Engineer: The target is the Streptococcus PTS N-acetylgalactosamine transporter subunit IIA: MKIILVAHGQLASGFLQALELITGDNTGLQAIDFCEGTTVKQLEEALEQAVLGQESVLFLSDLMVGIPFKSIGVVQEKFPNVESRLVTGLNLSMLLEANFLKLNSDLDELVSKLVNNGKNAIQSL

The starting design is a 90-residue minibinder: SMKQRFRKLIRMSKKTANEKDEAKVAKGIKDLYKEAKATLEAYVAAGKKHELFEQLFPVMAKIFIALAAGDNKEAKALVKEAESILSKVN

Modelled complex:
Amino acid sequence: MKIILVAHGQLASGFLQALELITGDNTGLQAIDFCEGTTVKQLEEALEQAVLGQESVLFLSDLMVGIPFKSIGVVQEKFPNVESRLVTGLNLSMLLEANFLKLNSDLDELVSKLVNNGKNAIQSL
Amino acid sequence: SMKQRFRKLIRMSKKTANEKDEAKVAKGIKDLYKEAKATLEAYVAAGKKHELFEQLFPVMAKIFIALAAGDNKEAKALVKEAESILSKVN
């Protein structure tokens, strides 16, 4: 399973850097940034290249709206032979869990854990 | 054995949770991740479900996240949970 981070600005690259800082390893992960000047076509082409040859992909994205979110949907429809899921509202706890569990869980079971535990990592003190 | 792998993971987790030197904590977290990844890869390569792995590996994920967040109290509580699960499975 490949994990593809897709987010506004350099947020996806920032998450990948934080993961590498903590684990010392970014194997099986890719960050795709939607920056100023990035066209929808460029983003879709980057996503298409990222899923090419993969059996399964987990997309992690920042918002449940906008061009990153919509472009993932387009690529999922174009590559129905690649098993994929999308989780939005990415936080660092969610990324750490996804990376830790990425080879053991089916995608539906993994998504359920990420949503539940990702919410539980959000706290007010 | 899978039981021996989890004993090692739990021992490493416990050591890191009790470590006071920040550089040694950071190294302990990276070493724990590396050993957990090797355990997962060995499990996948075996191609057979293992009840101990299915019960404990999610708990190891929570321990890892707690250690990475610096929440040593939560990490120690989760280590006790993992030890309890390990003691009940032969």
């Amino acid at each position: 399973m490949k994990i593809i981070l897709v987010a506004h600005g350099q947020l996806a690259s920032g998450f990948l850097q934080a993961l590498e800082l903590i684990t010392g390893d970014n194997t099986g992960l890719q960050a795709i940034d939607f920056c100023e000047g990035t066209t929808v076509k460029q983003l879709e082409e980057a996503l298409e290249q990222a899923v090419l040859g993969q059996e399964s992909v987990l997309f992690l994205s920042d918002l449940m709206v906008g061009i990153p979110f919509k472009s993932i949907g387009v690529v999922q429809e174009k590559f129905p032979n690649v098993e994929s899921r999308l989780v939005t509202g990415l936080n660092l706890s969610m990324l750490l869990e996804a990376n830790f569990l990425k080879l053991n869980s089916d995608l539906d079971e993994l998504v359920s854990k990420l949503v539940n535990n990702g919410k539980n990592a959000i706290q007010s003190l | 054995s899978m039981k021996q792998r989890f004993r090692k993971l739990i021992r490493m987790s416990k050591k890191t949770a009790n470590e006071k030197d920040e550089a040694k904590v950071a190294k302990g977290i990276k070493d724990l991740y590396k050993e957990a990844k090797a355990t997962l890869e060995a499990y996948v390569a075996a191609g057979k479900k293992h009840e101990l792995f299915e019960q404990l590996f999610p708990v190891m994920a929570k321990i890892f996240i707690a250690l990475a967040a610096g929440d040593n109290k939560e990490a120690k509580a989760l280590v006790k949970e993992a030890e309890s699960i390990l003691s009940k499975v032969n």

What does the site look like?

Analyst: Binder helices 2 and 3 cover a largely hydrophobic patch. Their A36, F57, M60, A61 and F64 surround target F100. On one side, binder K30 rests against target T23, Y33 hydrogen-bonds to target N99, and K37 forms a salt bridge with target D25. On the other, binder L40 meets target L103 and N104. All structures and outcomes here are computed predictions, not measurements.

Engineer: Would the first trial, K30→P + M60→W, count as affinity-maturing?

Analyst: No, predicted affinity falls sharply. The original residues touch target T23 and F100, and the variant has no reliable placement. Proline may disrupt helix 2, or tryptophan may crowd F100.

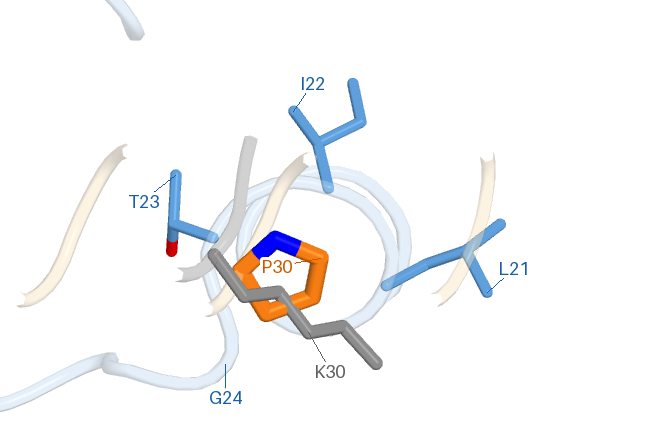
K30→P beside target I22 and T23, with the old side chain gray, the new one orange and target residues blue. Dashes in these pictures mark polar contacts in a single prediction; the text follows the consensus of the predictions, so the two can differ.

Engineer: Is M60→I + K62→L worse at binding than the parent sequence, our best so far?

Analyst: Yes, it is predicted to be worse. Isoleucine keeps methionine's contact with target F100, which binder Y33 now also reaches. K62 grazes target N117, and leucine only brushes that residue and E97. A hydrophobic group may suit this polar edge poorly.

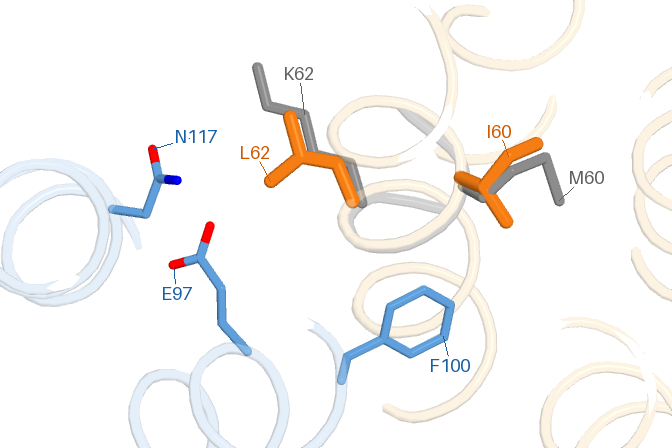
M60→I + K62→L with target E97, F100 and N117.

Engineer: A colleague thinks Y33→M + A61→P binds more poorly. Is that so?

Analyst: Yes, far more poorly in the prediction, with no dependable pose. Methionine cannot reproduce tyrosine's hydroxyl bond to target N99, and proline may distort helix 3 where alanine meets target F100 and L101.

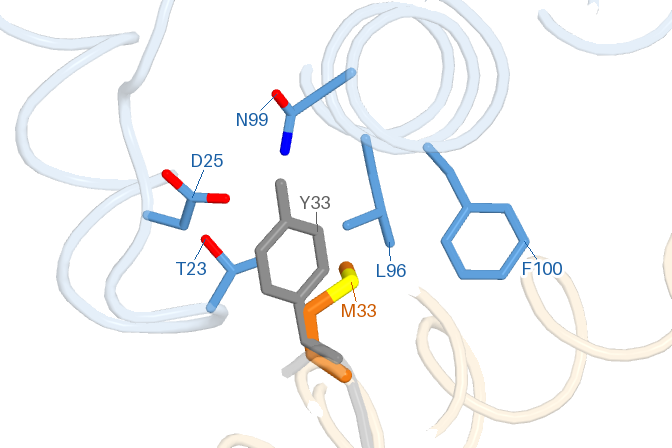
Y33→M near target T23, D25 and N99.

Engineer: Evaluate K30→Q + E41→W against the parent sequence.

Analyst: It is expected to underperform. K30 lies against target T23, while E41 hardly reaches target L103. The variant's placement is uncertain, so contacts cannot show which edit is responsible.

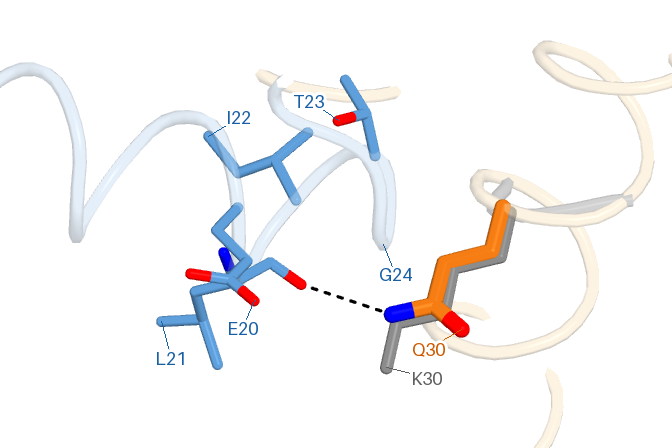
K30→Q beside target I22, T23 and G24.

Engineer: Would L40→K + A68→W mature affinity?

Analyst: No, it erodes predicted affinity. Lysine keeps leucine's contacts with target L103 and N104 and hydrogen-bonds to the L101 backbone. Tryptophan reaches target I22, L92 and L96, a patch alanine only skims. However, binder V44 and F53 lose their contacts, and confining a charged lysine may cost more than the additions repay.

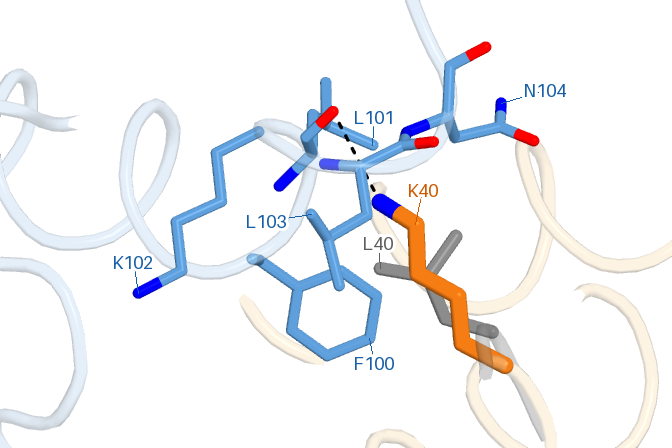
L40→K among target L101, L103 and N104.

Engineer: Is K30→L + A61→G a worse binder than the parent sequence?

Analyst: Yes, it is modelled as far worse and cannot be placed with confidence. Glycine removes the methyl group facing target F100 and L101 and may loosen the helix, though losing lysine beside target T23 could also matter.

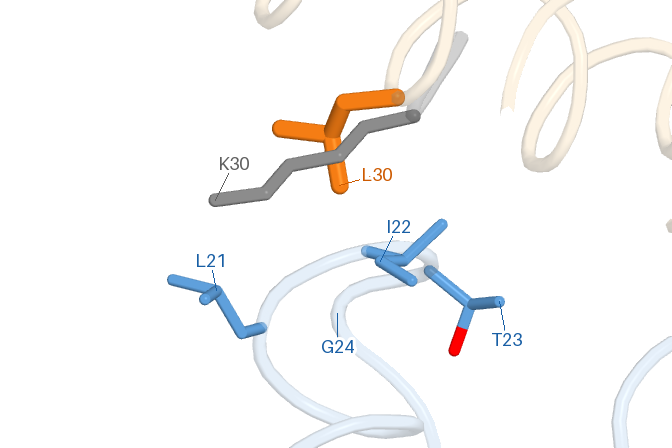
K30→L next to target I22 and T23.

Engineer: My colleague expects K30→N + Y33→T to weaken binding. Your opinion?

Analyst: The prediction agrees, by a wide margin, and offers no trustworthy pose. Both original residues lean on target T23. The shorter replacements favor helices less, and threonine probably cannot reach target N99 as tyrosine does.

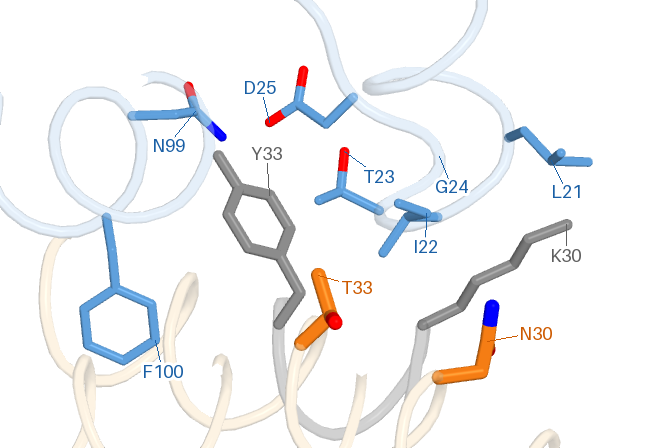
K30→N + Y33→T with target T23, D25 and N99.

Engineer: How does N18→A + E22→L compare with the parent sequence?

Analyst: It is predicted to do worse. Neither position touches the target consistently, before or after. Binder V44 loses target L103, but the contacts offer no direct explanation.

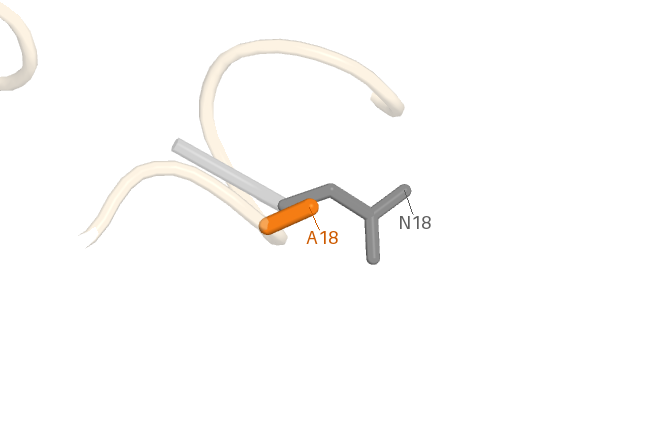
N18→A, with no target residue close enough to draw.

Engineer: Would P58→D + M60→I be an affinity-maturing change?

Analyst: Yes, predicted affinity rises, and this becomes the parent sequence. Proline only skims target L101 and K113, whereas aspartate forms a salt bridge with K113. Position 60 stays on target F100, joined by binder Y33 and L40, and K30 gains target I22, while binder V44, F53 and F57 shed contacts. Since M60→I also appears in a losing pair, the new charge pairing is the likelier cause, perhaps helped by removing a helical proline.

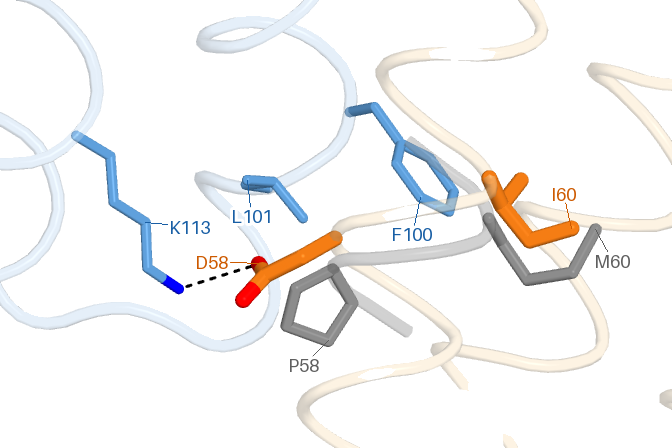
P58→D + M60→I with target F100, L101 and K113.

Engineer: Is K37→F + E54→H worse than this new parent sequence?

Analyst: Yes, computed binding is much worse. Histidine preserves glutamate's hydrogen bond to target N104. Phenylalanine keeps lysine's contact with target L103 but gives up the salt bridge to D25, which plausibly explains the drop.

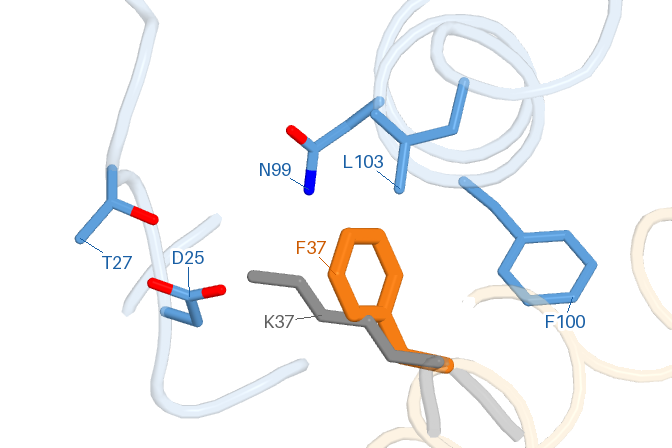
K37→F near target D25 and L103.

Engineer: Does Y33→N + I65→L bind more poorly, as my colleague suspects?

Analyst: Yes, the predicted loss is large. Asparagine retains target T23 but loses tyrosine's packing against D25 and F100 and its bond to N99. At position 65, leucine keeps target L96 but loses S93. Asparagine seems too short to span the site, although neither edit is isolated.

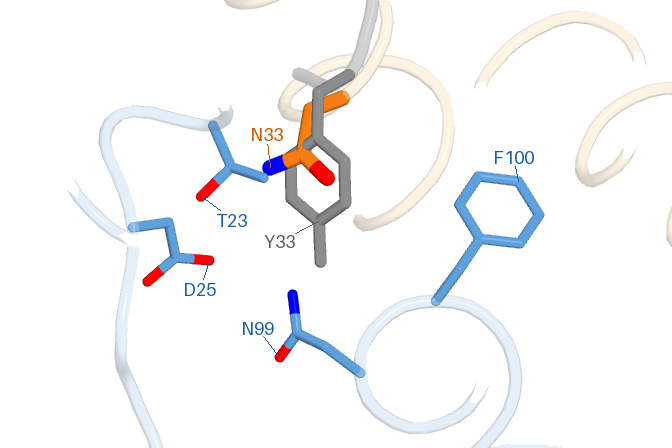
Y33→N with target T23, D25, N99 and F100.

Engineer: Assess K15→A + V25→A.

Analyst: It is expected to match the parent sequence, so neither edit is kept. These binder positions make no lasting target contact in either form, which fits their tolerance of alanine.

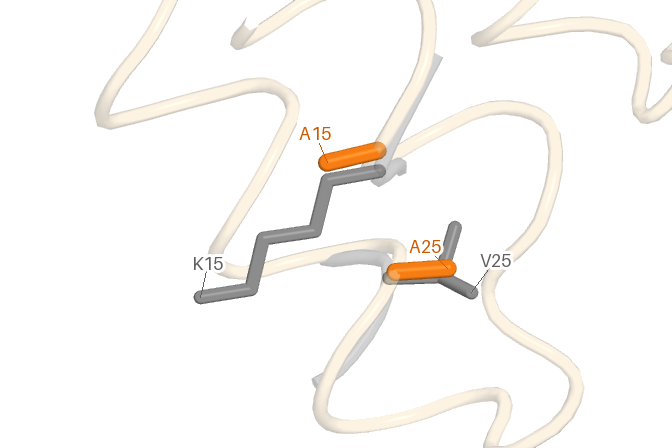
K15→A + V25→A, with no target residue within drawing range.

Engineer: Does E41→A + I60→T mature affinity?

Analyst: No, modelled affinity stays flat, and the parent sequence stands. Position 41 still only grazes target L103. Threonine, branched like isoleucine, maintains contact with target F100, which binder K37 now touches too. Position 60 apparently tolerates a smaller, more polar group.

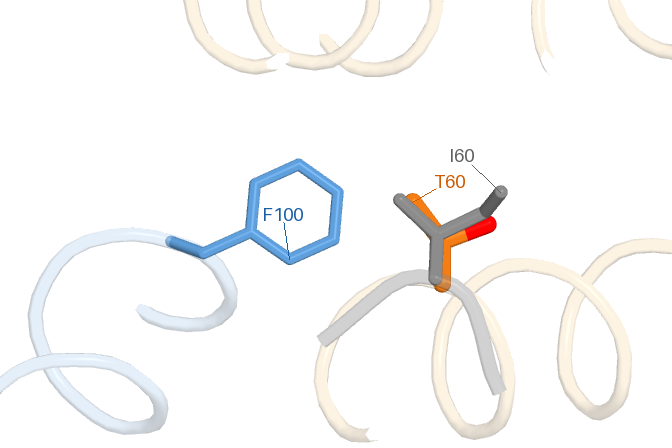
I60→T against target F100.

Engineer: Is A36→K + A61→G worse at binding?

Analyst: Yes, it is predicted to be far worse, with an uncertain pose. Both alanines sit against target F100. Lysine may force bulk and charge against that ring, while glycine removes packing surface. Both trials containing A61→G fare badly, but neither tests it alone.

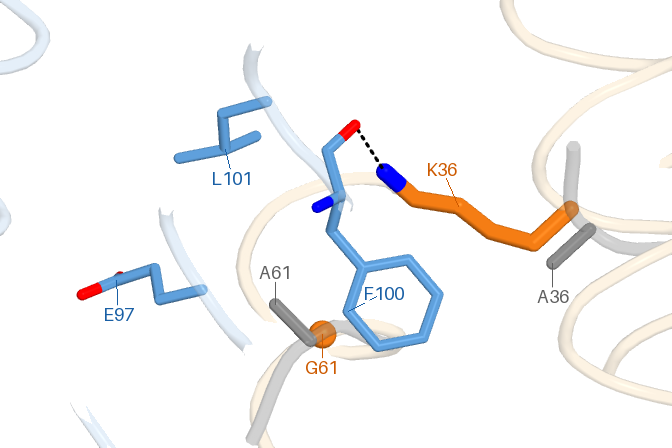
A36→K + A61→G around target F100 and L101.

Engineer: My colleague thinks I29→F + K30→M weakens binding. Do you agree?

Analyst: No, predicted binding is comparable, and the edits are not carried forward. Isoleucine scarcely reaches target I22, while phenylalanine settles against it and L96. Methionine keeps lysine's contact with target T23 but loses I22. Binder Y33 gains hydrogen bonds to the target backbone while leaving D25. Gains and losses may cancel.

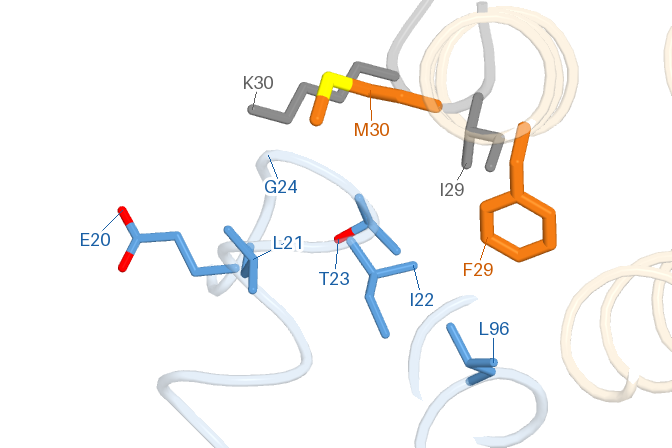
I29→F + K30→M with target I22, T23 and L96.

Engineer: Evaluate E54→L + A61→F.

Analyst: It is expected to underperform greatly. Leucine forfeits the hydrogen bond to target N104. Phenylalanine keeps target F100 but trades L101 for L96 and E97. Binder L40 comes away from target F100 and L103, and binder K37 nears the like-charged target K102, suggesting that the large ring shifts the fit.

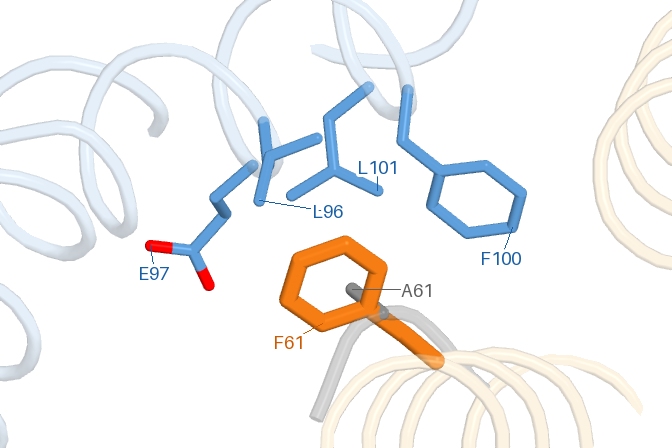
A61→F among target L96, E97, F100 and L101.

Engineer: Would F6→V + E51→P count as affinity-maturing?

Analyst: Yes, computed affinity improves, and both edits enter the parent sequence. Neither position has a persistent target contact before or after, so contacts do not explain the gain. An effect on the binder's own shape is possible, as proline can suit the beginning of a helix.

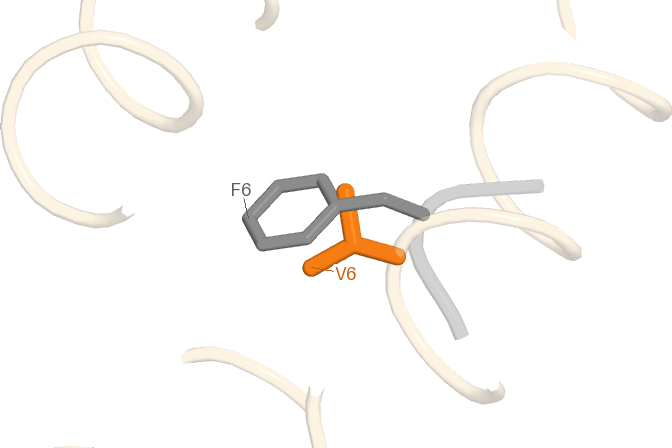
F6→V, with no target residue near enough to show.

Engineer: Is K30→P + D58→W worse than that parent sequence?

Analyst: Yes, far worse by prediction. Tryptophan lies across target L101, E109 and K113 but sacrifices the salt bridge. Proline keeps target T23, loses I22 and may strain helix 2, and binder Y43 parts from target N104. Either edit could be responsible.

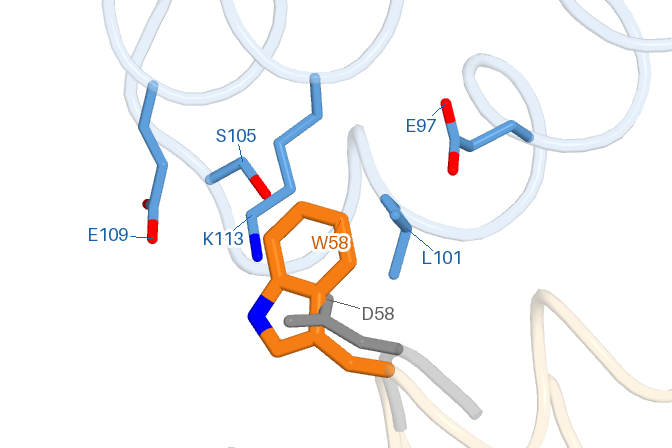
D58→W near target L101, E109 and K113.

Engineer: Is my colleague justified in thinking L40→A + I60→M binds more poorly?

Analyst: No, it is predicted to bind more strongly and becomes the parent sequence. Alanine keeps target L103 while giving up leucine's contacts with F100 and N104, and the restored methionine stays on F100. Binder F57 moves from target F100 to N104, Y33 shifts its packing from target F100 to N99, and K30 gains target G24. A smaller residue at 40 may let the helices settle better, but the edits are not separated.

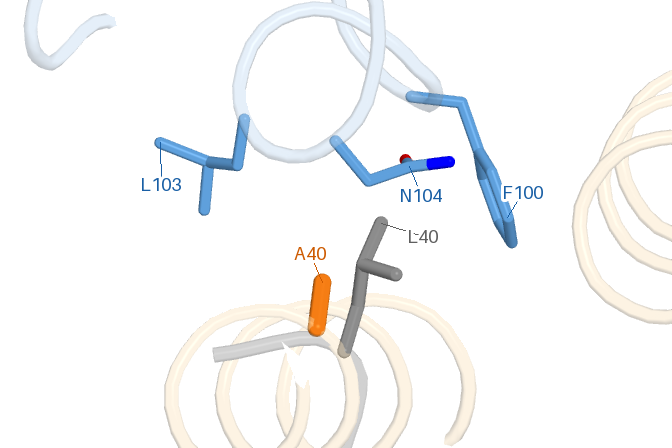
L40→A beside target F100, L103 and N104.

Engineer: Which design is best overall?

Analyst: The one carrying F6→V + L40→A + E51→P + P58→D, predicted to be far better than the start, with a confidently modelled interface: SMKQRVRKLIRMSKKTANEKDEAKVAKGIKDLYKEAKATAEAYVAAGKKHPLFEQLFDVMAKIFIALAAGDNKEAKALVKEAESILSKVN

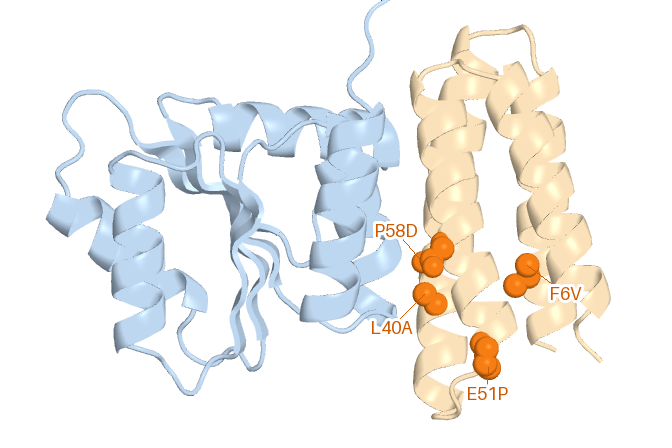
The final complex, with the target pale blue, the binder pale orange and side chains that differ from the start as orange spheres.

Engineer: What does this target want from a binder?

Analyst: The predictions favor a close hydrophobic fit around target F100, with small alanines at binder positions 36 and 61, an aromatic F64, and methionine at 60, where isoleucine and threonine also appear tolerable. Around that core they favor matched polar partners: binder Y33 for target N99, K37 for target D25, E54 for target N104 and D58 for target K113. Alanine suffices at 40, and a long lysine or methionine at 30 suits target T23.

They disfavor variants with proline at 30 or 61, glycine at 61, bulky residues at 36 or 61, a replaced Y33, or an aromatic ring in place of either salt bridge. Because the edits come in pairs, these individual preferences remain inferences.